# Fitting a two-helix minibinder to an XRE family regulator

How do you cover a protein surface that is oily in the middle and charged around the edges? Nonpolar side chains need close-fitting partners, while any charge that gets buried must be compensated for the water it loses. That is the problem posed by this mostly helical site on an XRE family transcriptional regulator from Eubacteriales.

Here is the target: MKESFSKKAVGERLKGFRLSMHMTQKEFAEEMHWDVNTYRKIETGCSLLTSDKAQMLYDKYEIDITYLLTGNKPDFDNHLRQLWLTASRVEKKLILARLISYVEEML

And here is the starting minibinder, 73 residues long: MSRREYKEMVIRRLRGYAAEITALEDQLEAVENAPLGPGLTAAEKRKRMRKNRIAIHKKLTGFFRLVRDALNQ

This is the structural model for those sequences.
């Protein structure tokens, strides 16, 4: 079994998403209408993130389900997300403007 | 649809996303800097900021998807 598919790896990626949204475990579980203790077990890898819960996350957040469940992510999206997370507001505006200019040049 | 019309549509959509993301980031900053008081508790402030972050995430996802799709066409 690949480690990237493990309950622990899935839980760690879910934790990463929650932290990027600046939410506590309690807040995250409450937003999903999930039991907080069940959520904590999912995040630590003690319980499985079931397919129905994964669907609920997608419906609410449009979370990257492929990445969440498998660890596979296009390098393009990964690099842009990391750049965005560390960017100042001025830099965020530049990222958007430069990507639009690049698309305009390439189309 | 012509190639030129397609290009114009894609760029218009990207600019729309960018305007919305920028507005949401500005709103998030304004909430972040708003003083606490009778009209704004710490809990309500965190809730407003959370809603803004969710909205930004969704719009940014749409923006990156459109960029990727356009470049693969």
């Amino acid at each position: 079994m690949k480690e990237s598919f493990s309950k622990k790896a899935v839980g760690e990626r879910l934790k990463g998403f929650r932290l990027s949204m600046h939410m506590t475990q309690k807040e995250f579980a409450e937003e999903m209408h999930w039991d907080v203790n069940t959520y904590r077990k999912i995040e630590t890898g003690c319980s499985l993130l079931t397919s129905d819960k994964a669907q609920m996350l997608y419906d609410k957040y449009e979370i990257d389900i492929t990445y969440l469940l498998t660890g596979n992510k296009p390098d393009f999206d990964n690099h842009l997300r990391q750049l965005w997370l560390t960017a100042s507001r001025v830099e965020k505006k530049l990222i958007l403007a430069r990507l639009i200019s690049y698309v305009e040049e390439m189309l | 649809m012509s190639r030129r019309e397609y290009k114009e549509m894609v760029i218009r959509r990207l600019r729309g996303y960018a305007a919305e993301i920028t507005a949401l980031e500005d709103q998030l900053e304004a909430v972040e800097n708003a003083p606490l008081g009778p009209g704004l508790t710490a809990a309500e402030k965190r809730k407003r900021m959370r809603k803004n972050r969710i909205a930004i995430h969704k719009k940014l996802t749409g923006f990156f998807r459109l960029v990727r799709d356009a470049l693969n066409q």

The binder's first helix lies along the target's C-terminal helix, from R89 onward. Its second helix runs from the target's M21 and Y61, past R81 and W84, to F76 and V103.

Every structure here, and every gain or loss in binding, is a computed prediction that no experiment has checked. Each design carries mutations in the binder and is compared with the parent sequence, meaning the best one so far.

## The exposed edges of the first helix

We begin with R4->E and D26->E, a pair that is predicted to be tolerated, with no real change. Position 4 has no steady contact with the target under either charge. D26 only grazes the target's K93, and the longer glutamate reaches it to form a salt bridge. That brings no net benefit, perhaps because water competes well for exposed charges. The parent sequence stays.

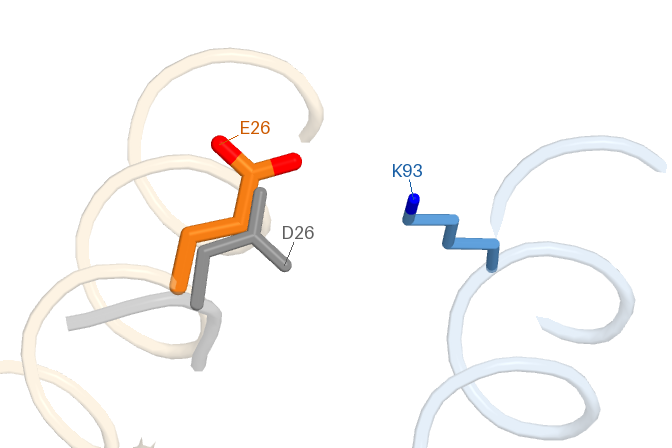
D26->E beside the target's K93, with the old side chain in gray, the new one in orange and target residues in blue. Dashes in these pictures mark polar contacts in a single prediction; the text follows the consensus of the predictions, so the two can differ.

The combination of R15->S, E32->Q and A70->T is also predicted to be tolerated, and is not kept. Serine gives up the arginine's salt bridge to the target's E104 and most of its contact with I100, while glutamine loses the bridge to the target's R89. On the second helix, threonine rests against the target's V103 and L107, which alanine hardly reaches. These changes may be small, or they may cancel.

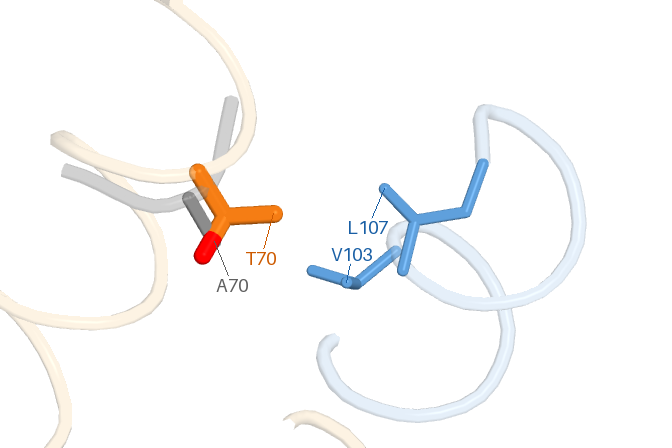
A70->T with the target's V103 and L107.

On its own, R15->N is predicted to be tolerated, leaving the parent sequence in place. Asparagine only brushes the target's I100, and the salt bridge to E104 is gone. We can infer that this ion pair contributes little.

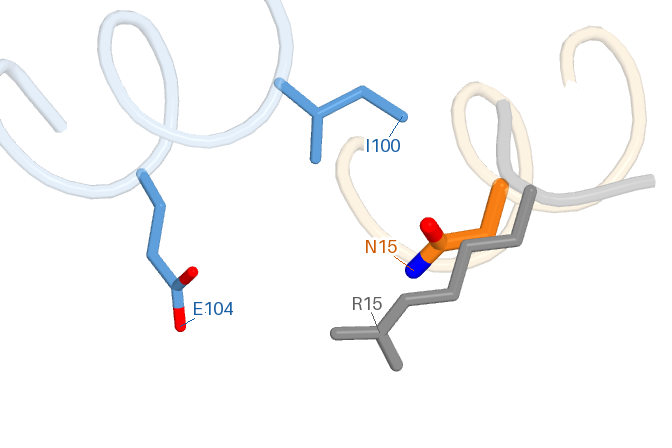
R15->N with the target's I100 and E104.

## Where the second helix meets the hydrophobic core

Now take F64->M, which is predicted to be advantageous. The phenylalanine lies against the target's L80, R81 and L99. Methionine keeps L80 and R81 and exchanges L99 for F76 and D77, so a flexible nonpolar chain may follow this surface better than a rigid ring. On the first helix, T22 and D26 also engage the target's K93. This design becomes the parent sequence.

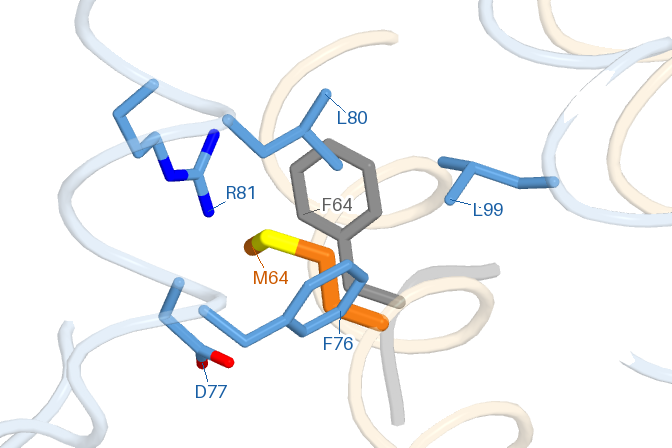
F64->M among the target's F76, D77, L80, R81 and L99.

Adding R15->N and V67->Y is predicted to be advantageous as well. Valine touches the target's F76 and V103, and the larger tyrosine extends to L99, the residue that position 64 has just left. N15 rests on the target's I100 without the bridge to E104. Since R15->N made no difference earlier, the tyrosine is the likelier contributor, though it is not tested alone. Both mutations are carried forward.

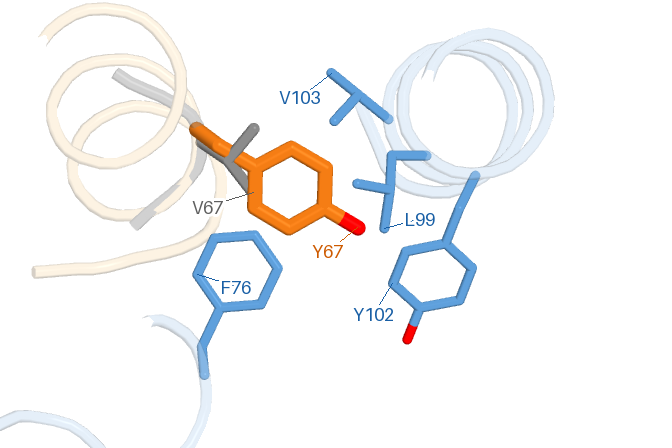
V67->Y with the target's F76, L99, Y102 and V103.

## The polar rim and the patch around the target's M21 and Y61

For E29->D, P38->D and N52->V together, the prediction is that they are tolerated, and the parent sequence is unchanged. Aspartate keeps the contact with the target's R89 and adds a salt bridge to it. Positions 38, in the loop, and 52, on the second helix, make no lasting contact before or after. Again, an added bridge at the rim yields no evident gain.

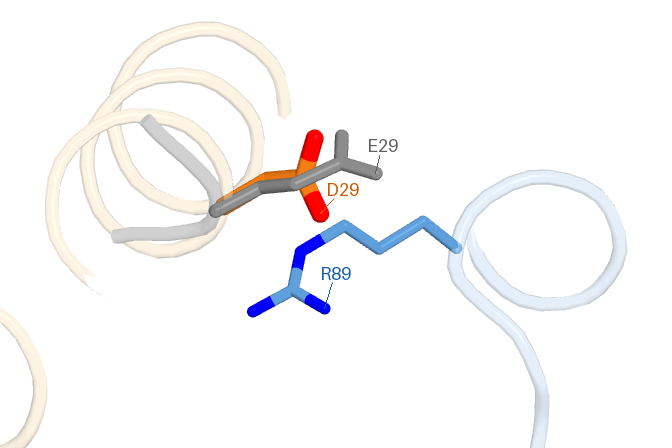
E29->D beside the target's R89.

The next design, I11->L with H57->F, is predicted to be tolerated and is set aside. Leucine holds the target's V103 and E104 but lets go of I100. H57 touches the target's F17 and hydrogen bonds to R81 and the backbone of E62. Phenylalanine gives up those bonds and lies against F17, M21 and R81, apparently an even trade of polar for nonpolar contact.

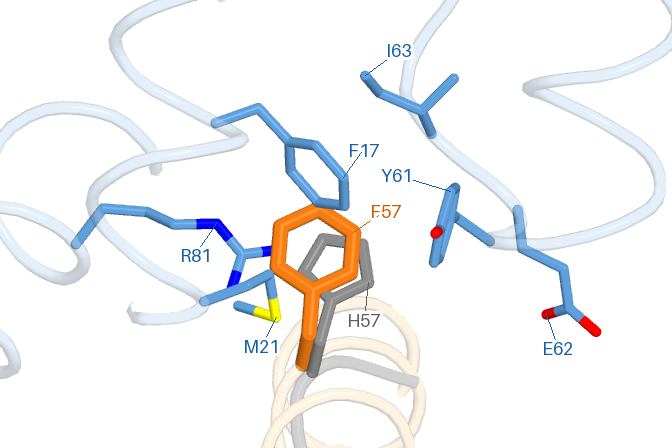
H57->F with the target's F17, M21, Y61, E62, I63 and R81.

Combining R53->G and K58->D is predicted to be severely damaging. R53 lies across the target's M21 and H22 and hydrogen bonds to the histidine, whereas glycine scarcely reaches either. K58 rests on the target's Y61 and E62, and aspartate loses both. Glycine may also loosen the helix, and an acid may be unwelcome near E62. We cannot divide the blame, and neither mutation is kept.

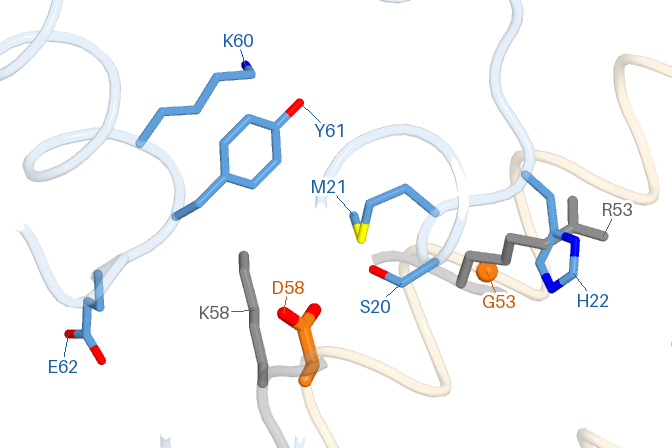
R53->G and K58->D with the target's S20, M21, H22, K60, Y61 and E62.

What about H57->F alone? It is predicted to be tolerated, with no advantage over the parent sequence, which stays. The ring contacts the target's F17, M21, I63 and R81, and this broader packing seems just to make up for the histidine's hydrogen bonds.

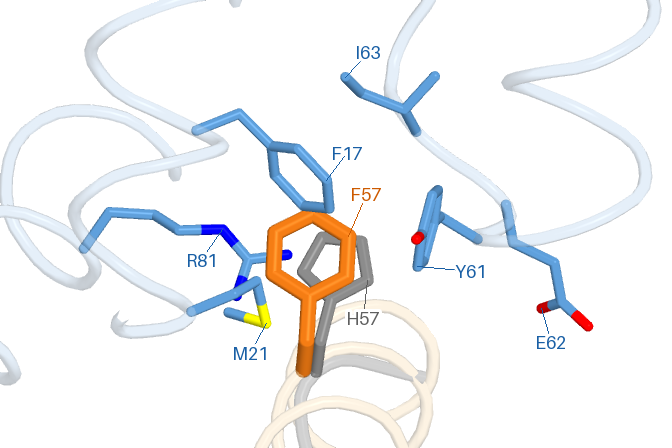
H57->F alone, with the target's F17, M21, Y61, E62, I63 and R81.

Bringing together E29->D, H57->F and L60->M is predicted to be advantageous. D29 bridges to the target's R89, and F57 covers the same patch as before while its backbone keeps a hydrogen bond to the target's R81. Methionine touches the target's L80 and W84, just as leucine does. The first two mutations were neutral in earlier designs, which points to M60 or to the combination, but the contacts do not settle it. All three enter the parent sequence.

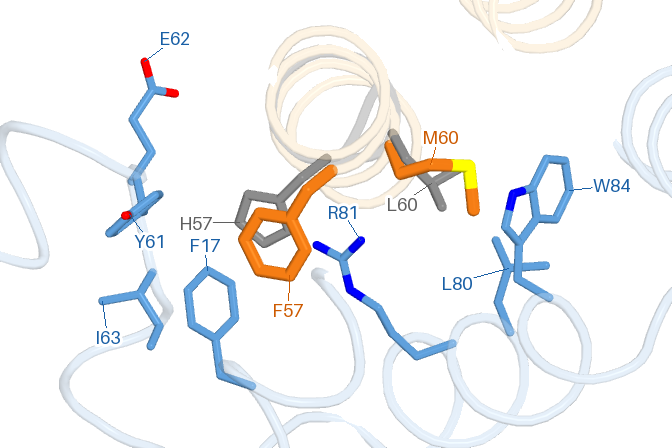
H57->F and L60->M with the target's F17, Y61, E62, I63, L80, R81 and W84.

The pair K7->E and I54->V is predicted to be tolerated, without displacing the parent sequence. K7 hydrogen bonds to the backbone of the target's E104 and L107. Glutamate keeps only a contact with L107, so those bonds appear dispensable. Valine, branched like isoleucine but smaller, still sits against the target's Y61.

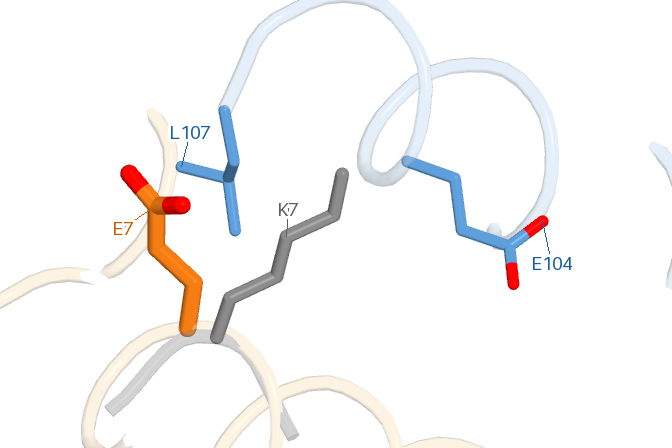
K7->E with the target's E104 and L107.

At the same position 54, I54->M is predicted to be highly damaging and is dropped. Both side chains touch the target's Y61, so the contacts offer no explanation. Given that valine is accepted, one inference is that this spot prefers a compact side chain, branched close to the backbone.

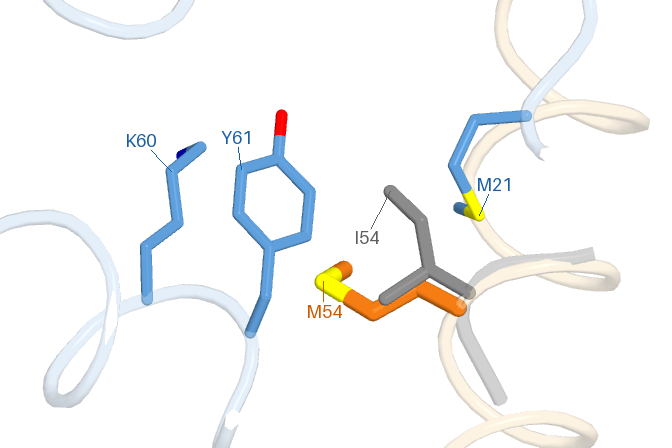
I54->M with the target's M21, K60 and Y61.

## Along the length of both helices

I54->Y with Y67->L is predicted to be strongly damaging, so the parent sequence stands. Y54 keeps the target's Y61, adds M21 and hydrogen bonds to the backbone of K60. L67 touches the target's F76, L99 and V103, as the tyrosine does, but offers less surface. Meanwhile F57 loses the target's I63 and its backbone bond to R81. Crowding at 54 or underfilling at 67 could be responsible; extra contacts clearly need not mean a better fit.

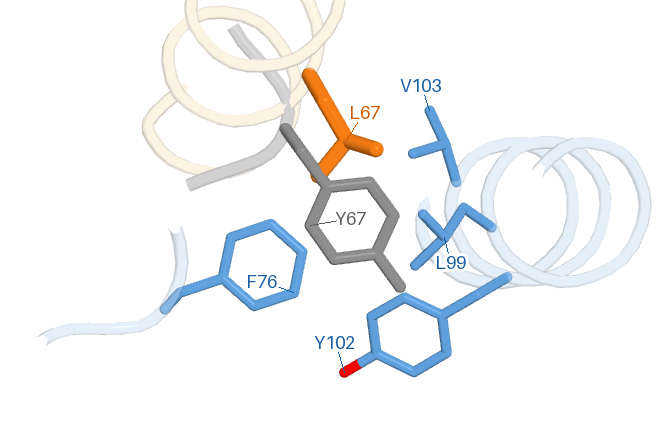
Y67->L with the target's F76, L99, Y102 and V103.

Next come L14->V, K58->G and A70->Y, together predicted to be very damaging and not retained. The complex cannot be modelled with confidence, so we know only the old contacts. L14 sits on the target's I100 and V103, K58 engages the target's K60 backbone, Y61 and E62, and A70 just skims the target's V103 and L107. A cavity, a weakened helix and a clash are all plausible.

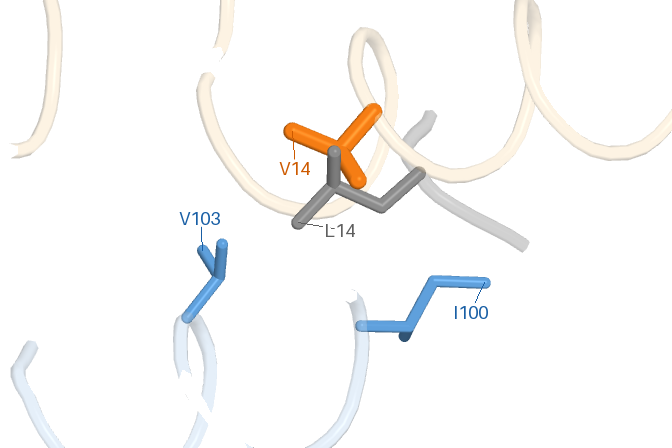
L14->V with the target's I100 and V103.

A design with K7->E, I21->L and R53->K is likewise predicted to be strongly damaging. E7 again loses the bonds to the target's backbone. Leucine at 21 retains the target's L96 but loses W84, and lysine at 53 retains the target's H22 but loses M21. Since K7->E was tolerated earlier, suspicion falls on these two seemingly conservative swaps, where shape may matter as much as chemical class. The parent sequence stays.

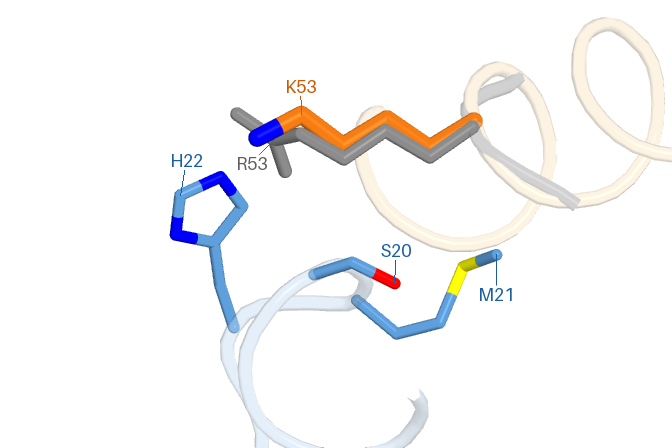
R53->K with the target's S20, M21 and H22.

Mutating F57->M, T61->W and L71->M is predicted to be severely damaging, and none is kept. M57 holds the target's F17 and M21 but not I63 or R81. Tryptophan replaces the threonine's hydrogen bond to the target's R81 with a contact on the target's D64. M71 adds the target's M106 to Y102 and V103. The binder's M64 also loses R81, so releasing that arginine is a plausible cause, though no single mutation is isolated.

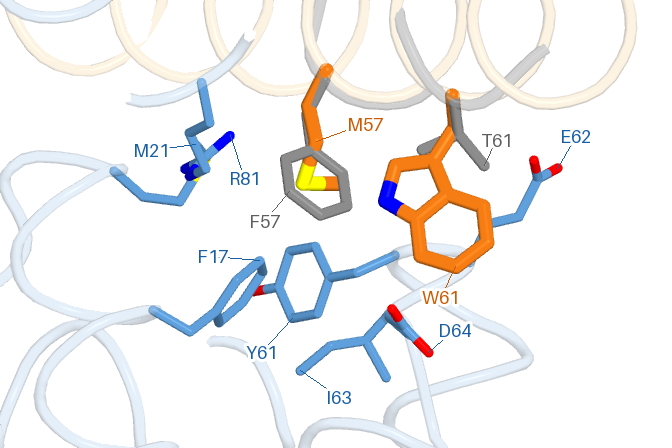
F57->M and T61->W with the target's F17, M21, Y61, E62, I63, D64 and R81.

By itself, M64->D is predicted to be highly damaging and is discarded. Methionine's packing against the target's F76, D77, L80 and R81 disappears. Aspartate does form a salt bridge with R81, but it also brings a negative charge close to D77. The bridge probably cannot pay for both the repulsion and the lost nonpolar contact.

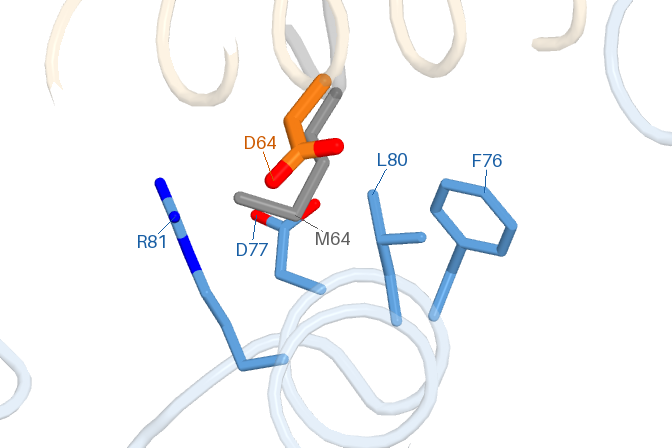
M64->D with the target's F76, D77, L80 and R81.

With R53->H and L71->V, the change is again predicted to be very damaging, and the parent sequence holds. Histidine still touches the target's M21 and H22 but lacks the arginine's hydrogen bond. Valine keeps the target's Y102 and trades V103 for M106. Each replacement of R53 has accompanied a large loss, although always alongside other mutations.

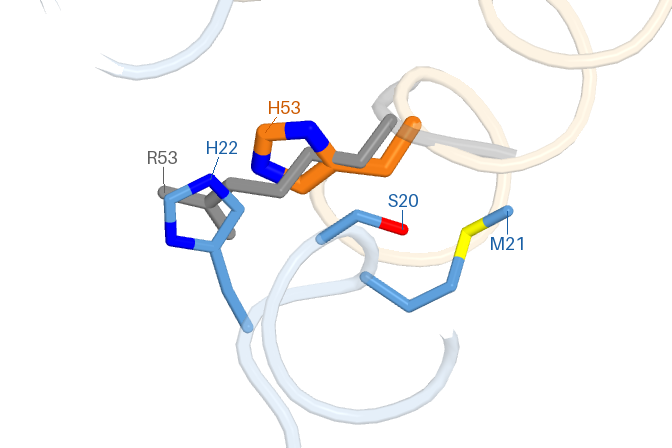
R53->H with the target's S20, M21 and H22.

Reverting with F57->H is predicted to be tolerated, and the parent sequence keeps its phenylalanine. Histidine retains the target's F17 and recovers the bond to the E62 backbone, while losing M21, I63 and R81. Either ring seems to serve, which suggests that F57 is not what drove the gain when it arrived with D29 and M60.

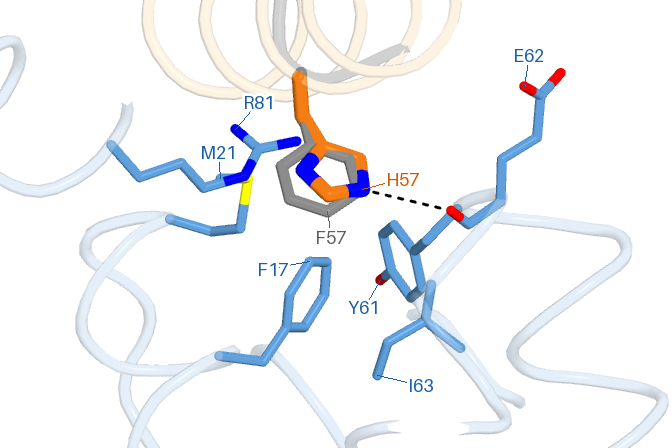
F57->H with the target's F17, M21, Y61, E62, I63 and R81.

## The interface as a whole

The best design carries R15->N, E29->D, H57->F, L60->M, F64->M and V67->Y. It is predicted to be far better than the start, and its interface is modelled with confidence.

Its sequence is: MSRREYKEMVIRRLNGYAAEITALEDQLDAVENAPLGPGLTAAEKRKRMRKNRIAIFKKMTGFMRLYRDALNQ

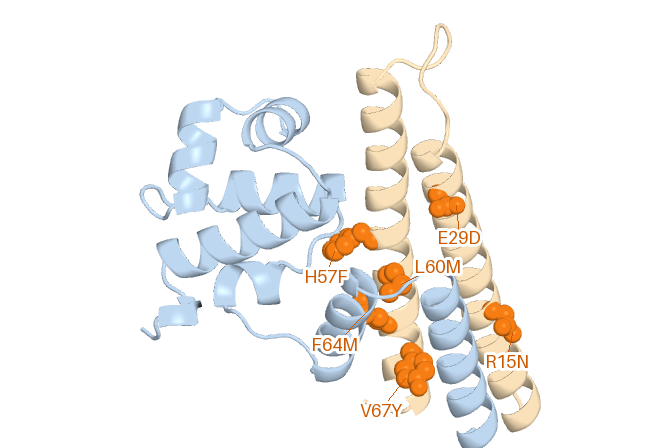
The final complex, with the target in pale blue, the binder in pale orange and side chains that differ from the start as orange spheres.

So what does this target want? The predictions favor a well-fitted nonpolar core. The clearest case is a flexible methionine at binder position 64, over the target's F76, L80 and R81. With less direct evidence, they favor tyrosine at 67, spanning the target's F76, L99 and V103, and methionine at 60, against its L80 and W84. The binder's I11, L14, I21, F63 and L71 complete this nonpolar face.

Around the target's M21 and Y61, the predictions favor a compact, branched residue at binder position 54 and a ring, histidine or phenylalanine, at 57. They also support keeping the binder's R53, K58 and T61, although these were only changed in combination. Binder positions 7, 15, 26, 29 and 32 look permissive, and salt bridges made or broken there appear to matter little.

The main things to avoid, on these predictions, are an acid at binder position 64, next to the target's D77, and a long or bulky side chain at 54. Glycine in the second helix and large aromatics at 61 or 70 also deserve caution, since they appear only in designs predicted to fare much worse.